Q: What are the target and the starting design?

A: The target is the immunity protein Imm1 from Rugosimonospora, possibly a single domain of it: MTTYTMAWGWDDDDPSGQHTIRVQTVEDVDTALNRLASDGAVRVIDVYEGVWAEGQPTPPYGFQLVWGHPERAALTWLGDDPAIAADPSLPEWTEPIPNDQDETPPHHTRITPAQVREALHQYIHTRRQPTNVRWEQH

The binder is a nanobody that starts as: QVQLVESGGGLVQAGGSLRLSCVVSGSFSNVLQLGWYRQAPGKQRELVAAISNSGGKYYVDSVKGRFTISKDNAKKTVYLQMNSLKPEDTADYFCNLQDMLDDDGEVWGQGTQVTVSS

Co-folded model of the target and the binder:
Amino acid sequence: MTTYTMAWGWDDDDPSGQHTIRVQTVEDVDTALNRLASDGAVRVIDVYEGVWAEGQPTPPYGFQLVWGHPERAALTWLGDDPAIAADPSLPEWTEPIPNDQDETPPHHTRITPAQVREALHQYIHTRRQPTNVRWEQH
Amino acid sequence: QVQLVESGGGLVQAGGSLRLSCVVSGSFSNVLQLGWYRQAPGKQRELVAAISNSGGKYYVDSVKGRFTISKDNAKKTVYLQMNSLKPEDTADYFCNLQDMLDDDGEVWGQGTQVTVSS
Repeated sequence: MTTYTMAWGWDDDDPSGQHTIRVQTVEDVDTALNRLASDGAVRVIDVYEGVWAEGQPTPPYGFQLVWGHPERAALTWLGDDPAIAADPSLPEWTEPIPNDQDETPPHHTRITPAQVREALHQYIHTRRQPTNVRWEQH
Repeated sequence: QVQLVESGGGLVQAGGSLRLSCVVSGSFSNVLQLGWYRQAPGKQRELVAAISNSGGKYYVDSVKGRFTISKDNAKKTVYLQMNSLKPEDTADYFCNLQDMLDDDGEVWGQGTQVTVSS
């Protein structure tokens, strides 16, 4: 069974690290997403297959997502042909959404939390770029 | 469109400390990674420390425990706190930014010189 990592947030009290958890199932992912949305914070979260070995300068390929806002989310594919997820029927959000690293521009928040959740479920099952959203390069 | 401006370099005695700053102009939300590189005379440029957009950190072995990379998102600034400096740390230090969505999106600053005297 494949193990995935979800990682978020630099901890000012522990400058050597960030929060990480290991997940294997869609239930693990849902538990993590539900917890991370429950405190009112909007976060940038990396999701990737395997582990980030110490000494590597960048995480493995996967996703970066913006998670925690009740109406909108963002999802970026960091594999081959990096791209931003969008729902073509959904307008840009009315303003940038602040997150724990900076802010997410309205152009990047053209998808919902439900769409991000489904995309991650597909990724966990297939190990491939999800197909429930449109992918836009640059 | 993204520009990087380093500051904080200088001359310091061995055992001393310096803090380098890198101010990012432009959007911070498309950043995959920010890093500090250094280049000593006659040597190749090497990665020293990096911080990902989600806050994960990397250090080269020779600086672990002595250098700390950090971000201040409100100031759009990345820092390198350098403690217990050694003459071997003498180099030009460069800030680097890698864009999330563009292979050609790597940006370099102009560098700041650090000289550690014995």

Residues are numbered sequentially along each chain, not by an antibody scheme. Every structure and every effect on binding here is a computed prediction, not a measurement.

Q: How does the starting design sit?

A: In the binder's CDR2, N53 hydrogen-bonds to target Q64, and S54 to target G9, Q18 and D46. Binder K57 rests on target W10, and Y58 on the target loop G55, Q56 and P57. In CDR3, M100 lies against target Q64, T76 and L78, and L101 against target P82, A83 and I84. The framework adds a salt bridge from K64 to target E54, hydrogen bonds from K71 and N73 to target Q101, and packing of L47 on target P57. Each candidate carries a swap in the binder and is compared with the incumbent, the best design so far.

Q: How would binding shift if the binder took on S54T?

A: It would likely weaken. The CDR2 serine hydrogen-bonds to target D46 and uses its backbone to reach target G9 and Q18. Threonine keeps a hydroxyl, yet the candidate has no reliable placement on the target. Its extra methyl may crowd the site or strain the loop.

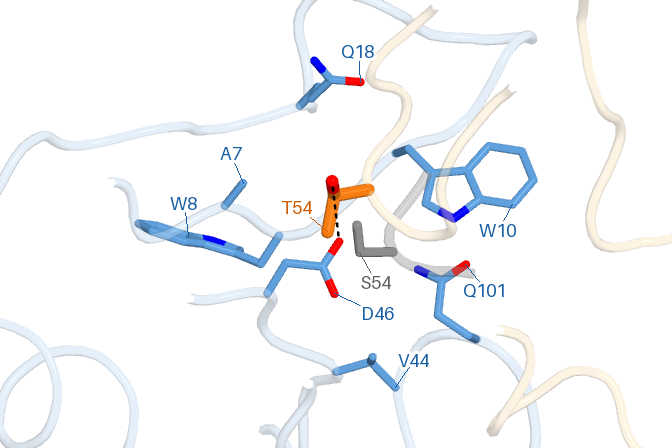
S54T near target A7, Q18 and D46, with the old side chain gray, the new one orange and target residues blue. The close-ups each come from a single predicted structure, whose polar contacts are dashed; only those that persist from model to model count as bonds in the text.

Q: Does binding get worse or better with G56A?

A: Worse, most likely. This CDR2 glycine only grazes target Q18 and W52, and with alanine the binding mode becomes uncertain. So little contact is at stake that the cost may lie in the backbone, since glycine allows turns that other residues resist.

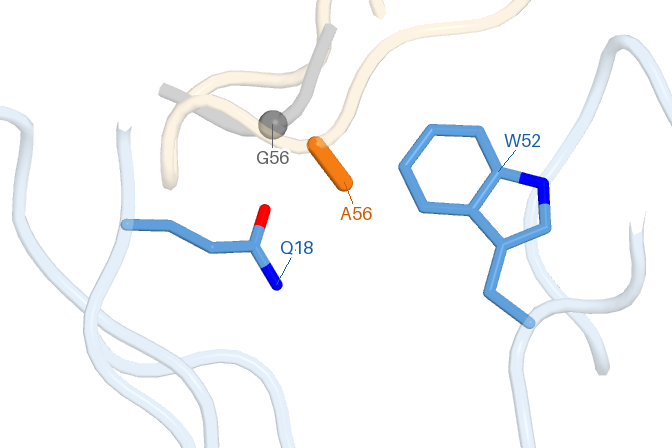
G56A beside target Q18 and W52.

Q: Is S52D a stronger or weaker binder than the incumbent?

A: Weaker, by prediction. The CDR2 serine sits at the edge of contact with target D46 and W52, and the aspartate version finds no dependable fit. A negative charge so near target D46 is a plausible cause.

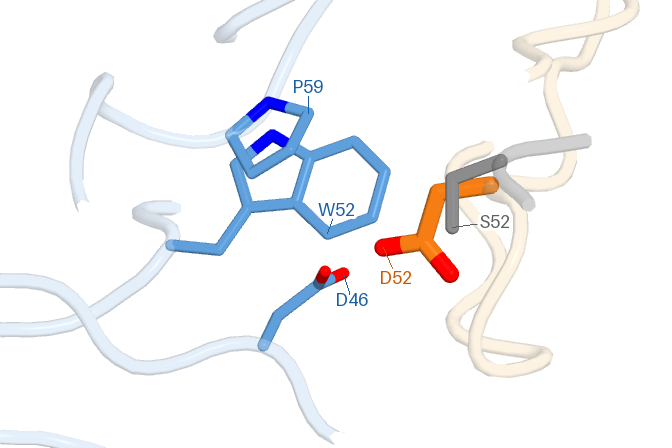
S52D with target D46, W52 and P59.

Q: Give me a call on S54N: keep, cut, or indifferent?

A: Cut; predicted binding worsens. Asparagine can form hydrogen bonds, but no trustworthy complex emerges to replace the serine's links to target G9, Q18 and D46. As with threonine, polarity seems not to make up for added size.

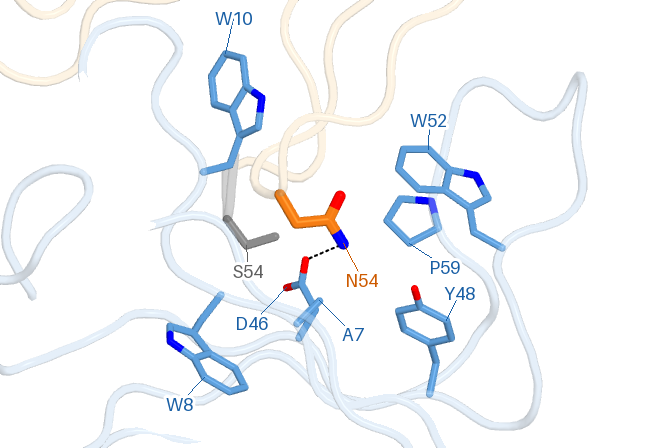
S54N among target A7, W10, D46 and W52.

Q: Does N53V weaken or strengthen the association?

A: Neither, as modelled, so the incumbent stays. The CDR2 asparagine's bond to target Q64 gives way to valine packing on target V44. Binder N73 gains a hydrogen bond to target Q101, while binder L47 leaves target P57 and binder K64 loses its salt bridge to target E54. The gains and losses appear to cancel.

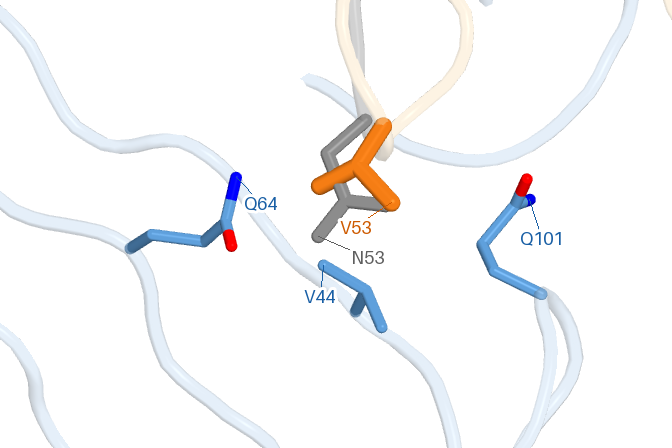
N53V with target V44, Q64 and Q101.

Q: Describe the change in predicted affinity from N53D.

A: It falls. Aspartate is nearly the shape of the asparagine that bonds to target Q64, yet the candidate cannot be placed with confidence. Since valine is tolerated without that bond, the likelier problem is negative charge on a target surface that includes D46 and D102.

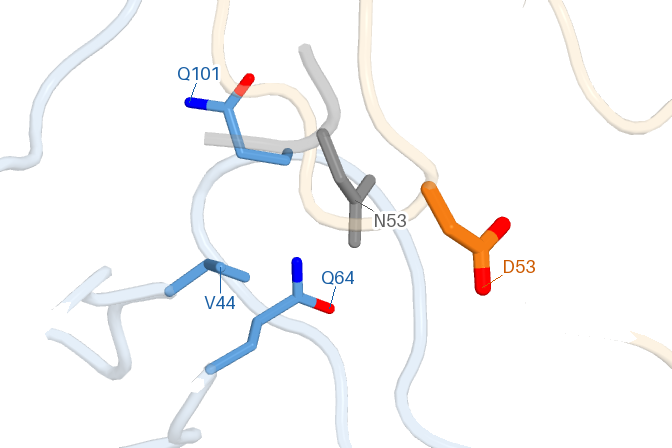
N53D with target V44, Q64 and Q101.

Q: What would S54I do to binding?

A: It would probably weaken it. Isoleucine has no hydroxyl to offer target D46 and is bulkier than serine, and the resulting arrangement is uncertain. Together with threonine and asparagine, this suggests a site with room for little more than serine.

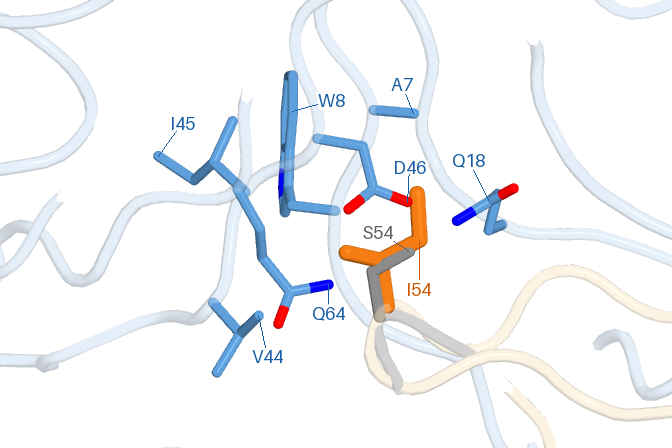
S54I laid onto the earlier design's pose, near target A7, Q18, V44 and D46.

Q: Is binding worse or better with K57T?

A: Better, most likely, and this candidate becomes the incumbent. The CDR2 lysine lies on target W10, whereas threonine just brushes target W52. Elsewhere, binder N73 gains a hydrogen bond to target Q101 and binder L101 reaches target T76, though binder D72 comes close to the like-charged target D12. Threonine's own contacts don't explain the gain; the shorter side chain may let the rest settle better.

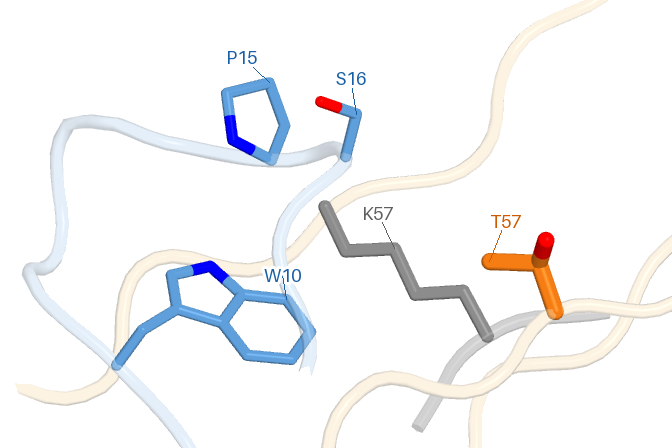
K57T with target W10, P15 and S16.

Q: Does S29Y bind more strongly or more weakly than the new incumbent?

A: It is predicted to be about on par, so it is not carried forward. The CDR1 serine touches target P105, while tyrosine spreads across target V44, V66, T104, P105 and H108, and binder N30 gains a hydrogen bond to target H108. There is apparently room for a ring, but wider contact brings no clear benefit.

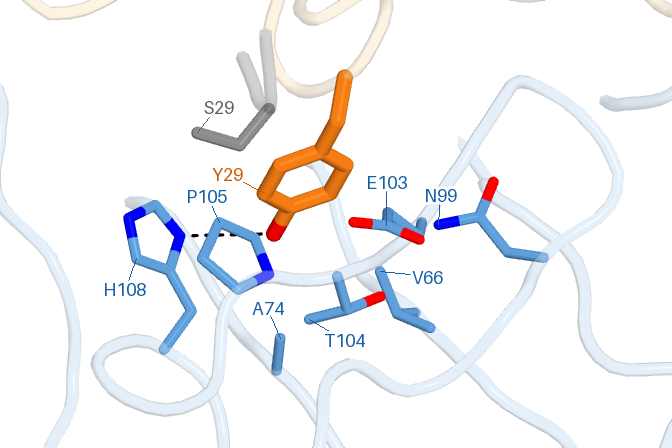
S29Y with target V66, T104, P105 and H108.

Q: Keep, cut, or indifferent on G55T?

A: Cut; predicted binding worsens sharply. The binder's G55, in CDR2, makes only glancing contact with target W10 and Q18, and threonine leaves no credible docking. A branched side chain may collide with those residues or distort the turn beside binder S54.

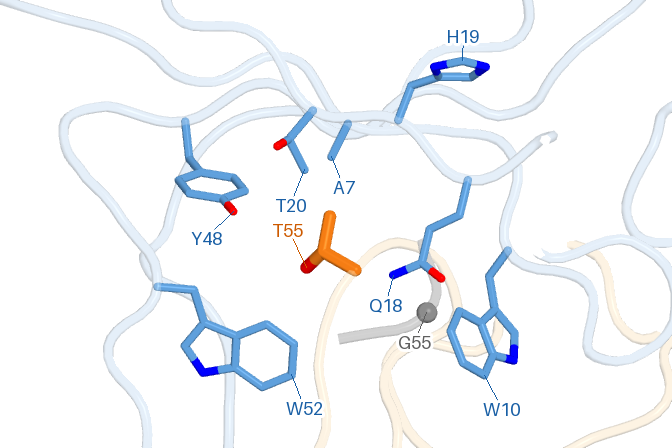
G55T near target W10, Q18 and W52.

Q: Does F28D weaken or strengthen the association?

A: It weakens it greatly in the prediction. The CDR1 phenylalanine rests against target D102, and with aspartate the binder's position is in doubt. The swap puts acid beside acid and removes a ring that may support CDR1; either could be responsible.

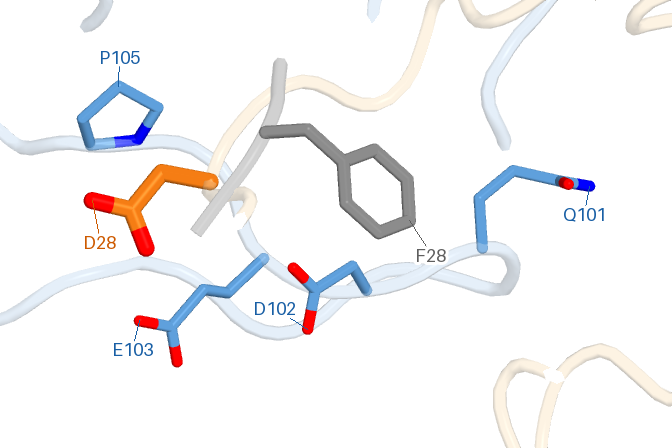
F28D laid onto the earlier design's pose, near target Q101, D102 and E103.

Q: How does predicted affinity change with G56S?

A: It falls. Where the binder's glycine skims target Q18 and W52, serine packs on the tryptophan, and binder D72 is no longer close to target D12. Both changes look helpful, so the contacts don't account for the result. With alanine also unfavorable, the loop probably needs glycine's backbone freedom.

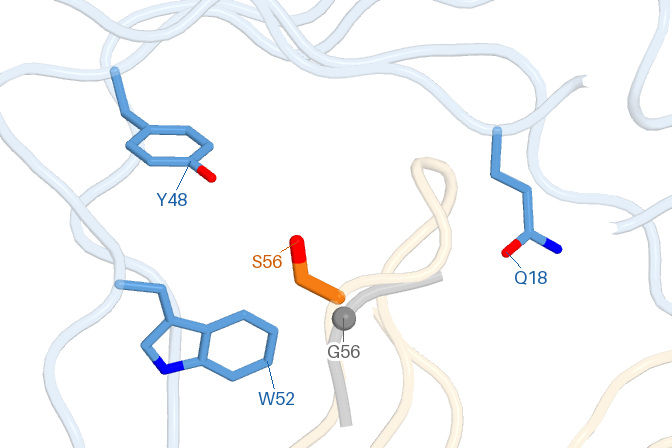
G56S with target Q18, Y48 and W52.

Q: How would binding shift with L101N?

A: It would likely weaken a great deal. The CDR3 leucine covers target T76, P82, A83 and I84, a largely nonpolar patch, and the asparagine candidate has no convincing bound position. An amide is similar in size but costly to strip of water, so it probably suits this patch poorly.

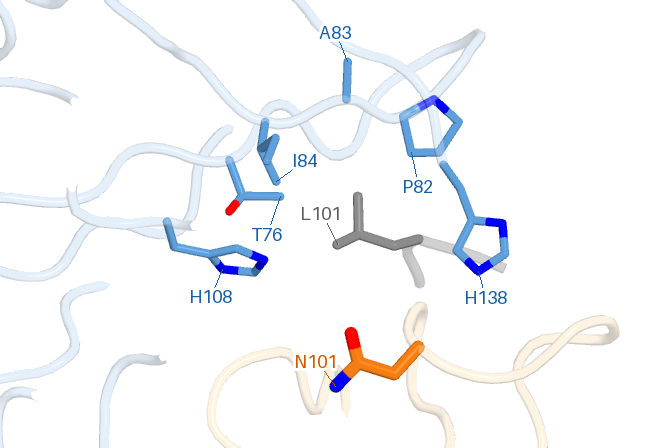
L101N laid onto the earlier design's pose, with target T76, P82, A83 and I84.

Q: Does G26T make binding worse or better?

A: Much worse, most likely. This CDR1 glycine hardly meets target D102, yet threonine makes the whole placement unreliable. So faint a contact explains little; a change in the loop's shape is one possibility.

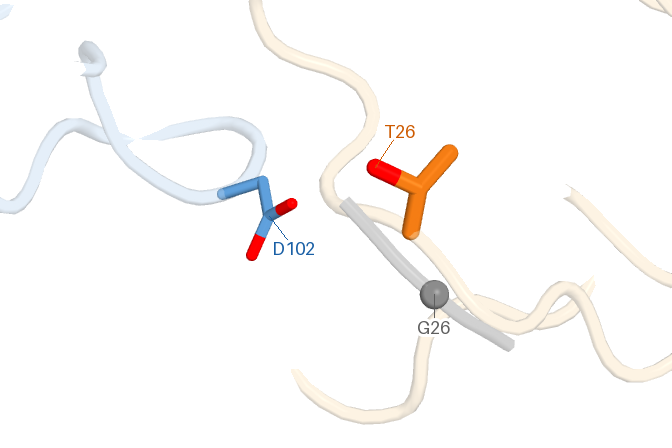
G26T laid onto the earlier design's pose, near target D102.

Q: Is Y58N stronger or weaker than the incumbent?

A: Far stronger, as computed, and it takes over as incumbent with K57T retained. The CDR2 tyrosine lies along target G55, Q56 and P57. Asparagine instead packs on target W52 and E54 and hydrogen-bonds to the backbone of target A53 and Q56.

The binder also shifts. Its V31 meets target L78, and its Q33 packs on target P57 and bonds to that backbone. Binder F28, N53 and S54 lose their packing on target D102, Q101 and A7, respectively. A compact amide seems to match this loop's exposed backbone better than a ring, though the new seating may share the credit.

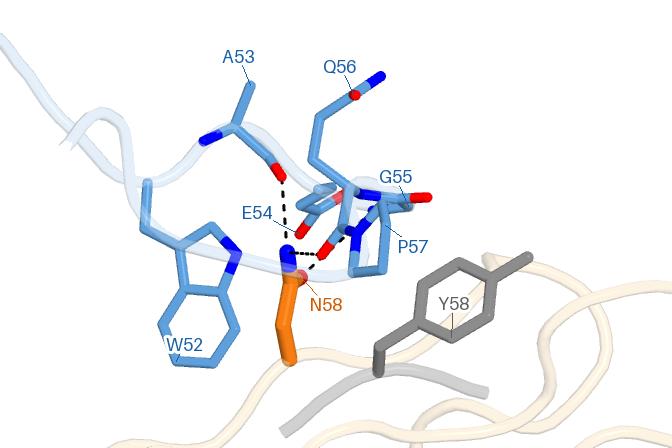
Y58N against the target loop from W52 to P57.

Q: What is the call on N53R?

A: Keep; predicted binding improves, and the incumbent now carries N53R/K57T/Y58N. Arginine preserves the asparagine's hydrogen bond and packing with target Q64, adds packing on target V44, and forms a salt bridge with target D102. Binder N30 and T57 gain bonds to the backbone of target E103 and S16, respectively, while binder L101 loses target P82. Arginine seems to combine what asparagine and valine each offer with a suitable charge, consistent with aspartate's poor showing.

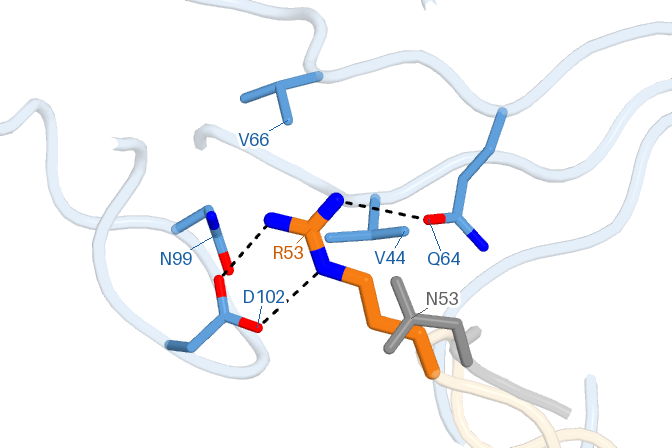
N53R with target V44, Q64 and D102.

Q: Does S52Y weaken or strengthen the association?

A: The prediction is a large weakening. In the incumbent, this serine hydrogen-bonds to target D46 and packs on target W52. Tyrosine touches target W52 and T58 but loses the bond, and the binder moves: its N30 parts from target E103 and P105, and its V31 from target L78. The ring probably pushes the binder out of place. Alongside aspartate, it argues for a small, neutral residue here.

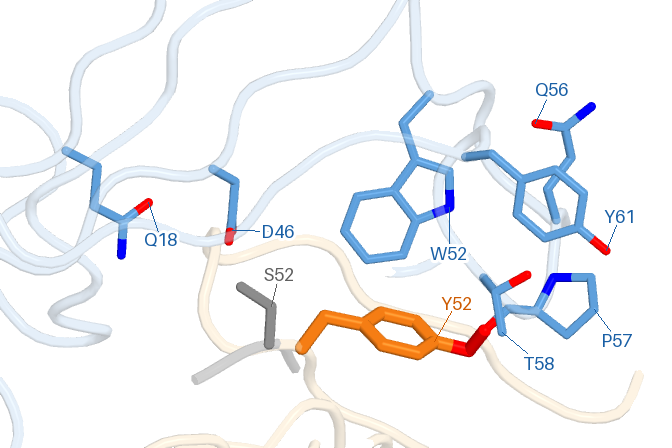
S52Y with target D46, W52 and T58.

Q: Which design comes out best overall?

A: The one with N53R/K57T/Y58N, predicted to bind far better than the start and with a confidently modelled interface: QVQLVESGGGLVQAGGSLRLSCVVSGSFSNVLQLGWYRQAPGKQRELVAAISRSGGTNYVDSVKGRFTISKDNAKKTVYLQMNSLKPEDTADYFCNLQDMLDDDGEVWGQGTQVTVSS

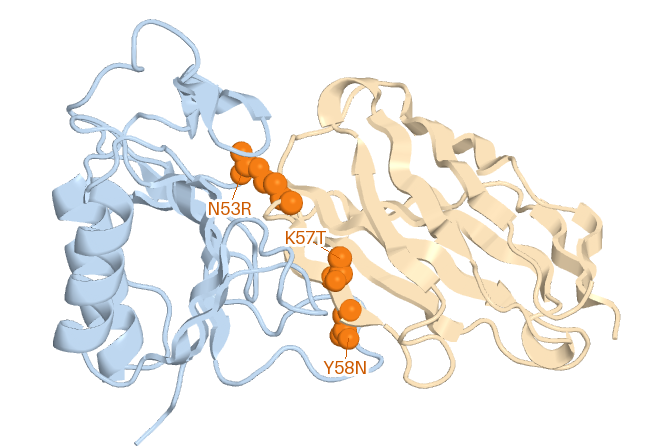
The whole final complex, with the target pale blue, the binder pale orange and the side chains that differ from the start as orange spheres.

Q: What does this target want from a binder?

A: The predictions favor a compact, polar CDR2. Binder S52 and S54 both hydrogen-bond to target D46, and binder G55 and G56 appear to need to stay glycine. Binder position 53 favors a long, positive side chain spanning target V44, Q64 and D102. Position 57 does better with threonine, which ends up bonded to the backbone of target S16, and position 58 with a small amide that reaches the backbone of target A53.

Outside CDR2, the predictions favor a nonpolar residue at binder 101, against target T76 and I84, and retaining binder G26 and F28. Binder N30, V31, Q33, L47 and M100 also contribute contacts, though no swap tests them.

What they disfavor is extra bulk at binder 52 and 54, replacing those glycines, a polar amide at 101, and aspartate at 28, 52 or 53, near the target's own acidic residues. Added contact alone, as with tyrosine at binder 29, is no promise of better predicted binding.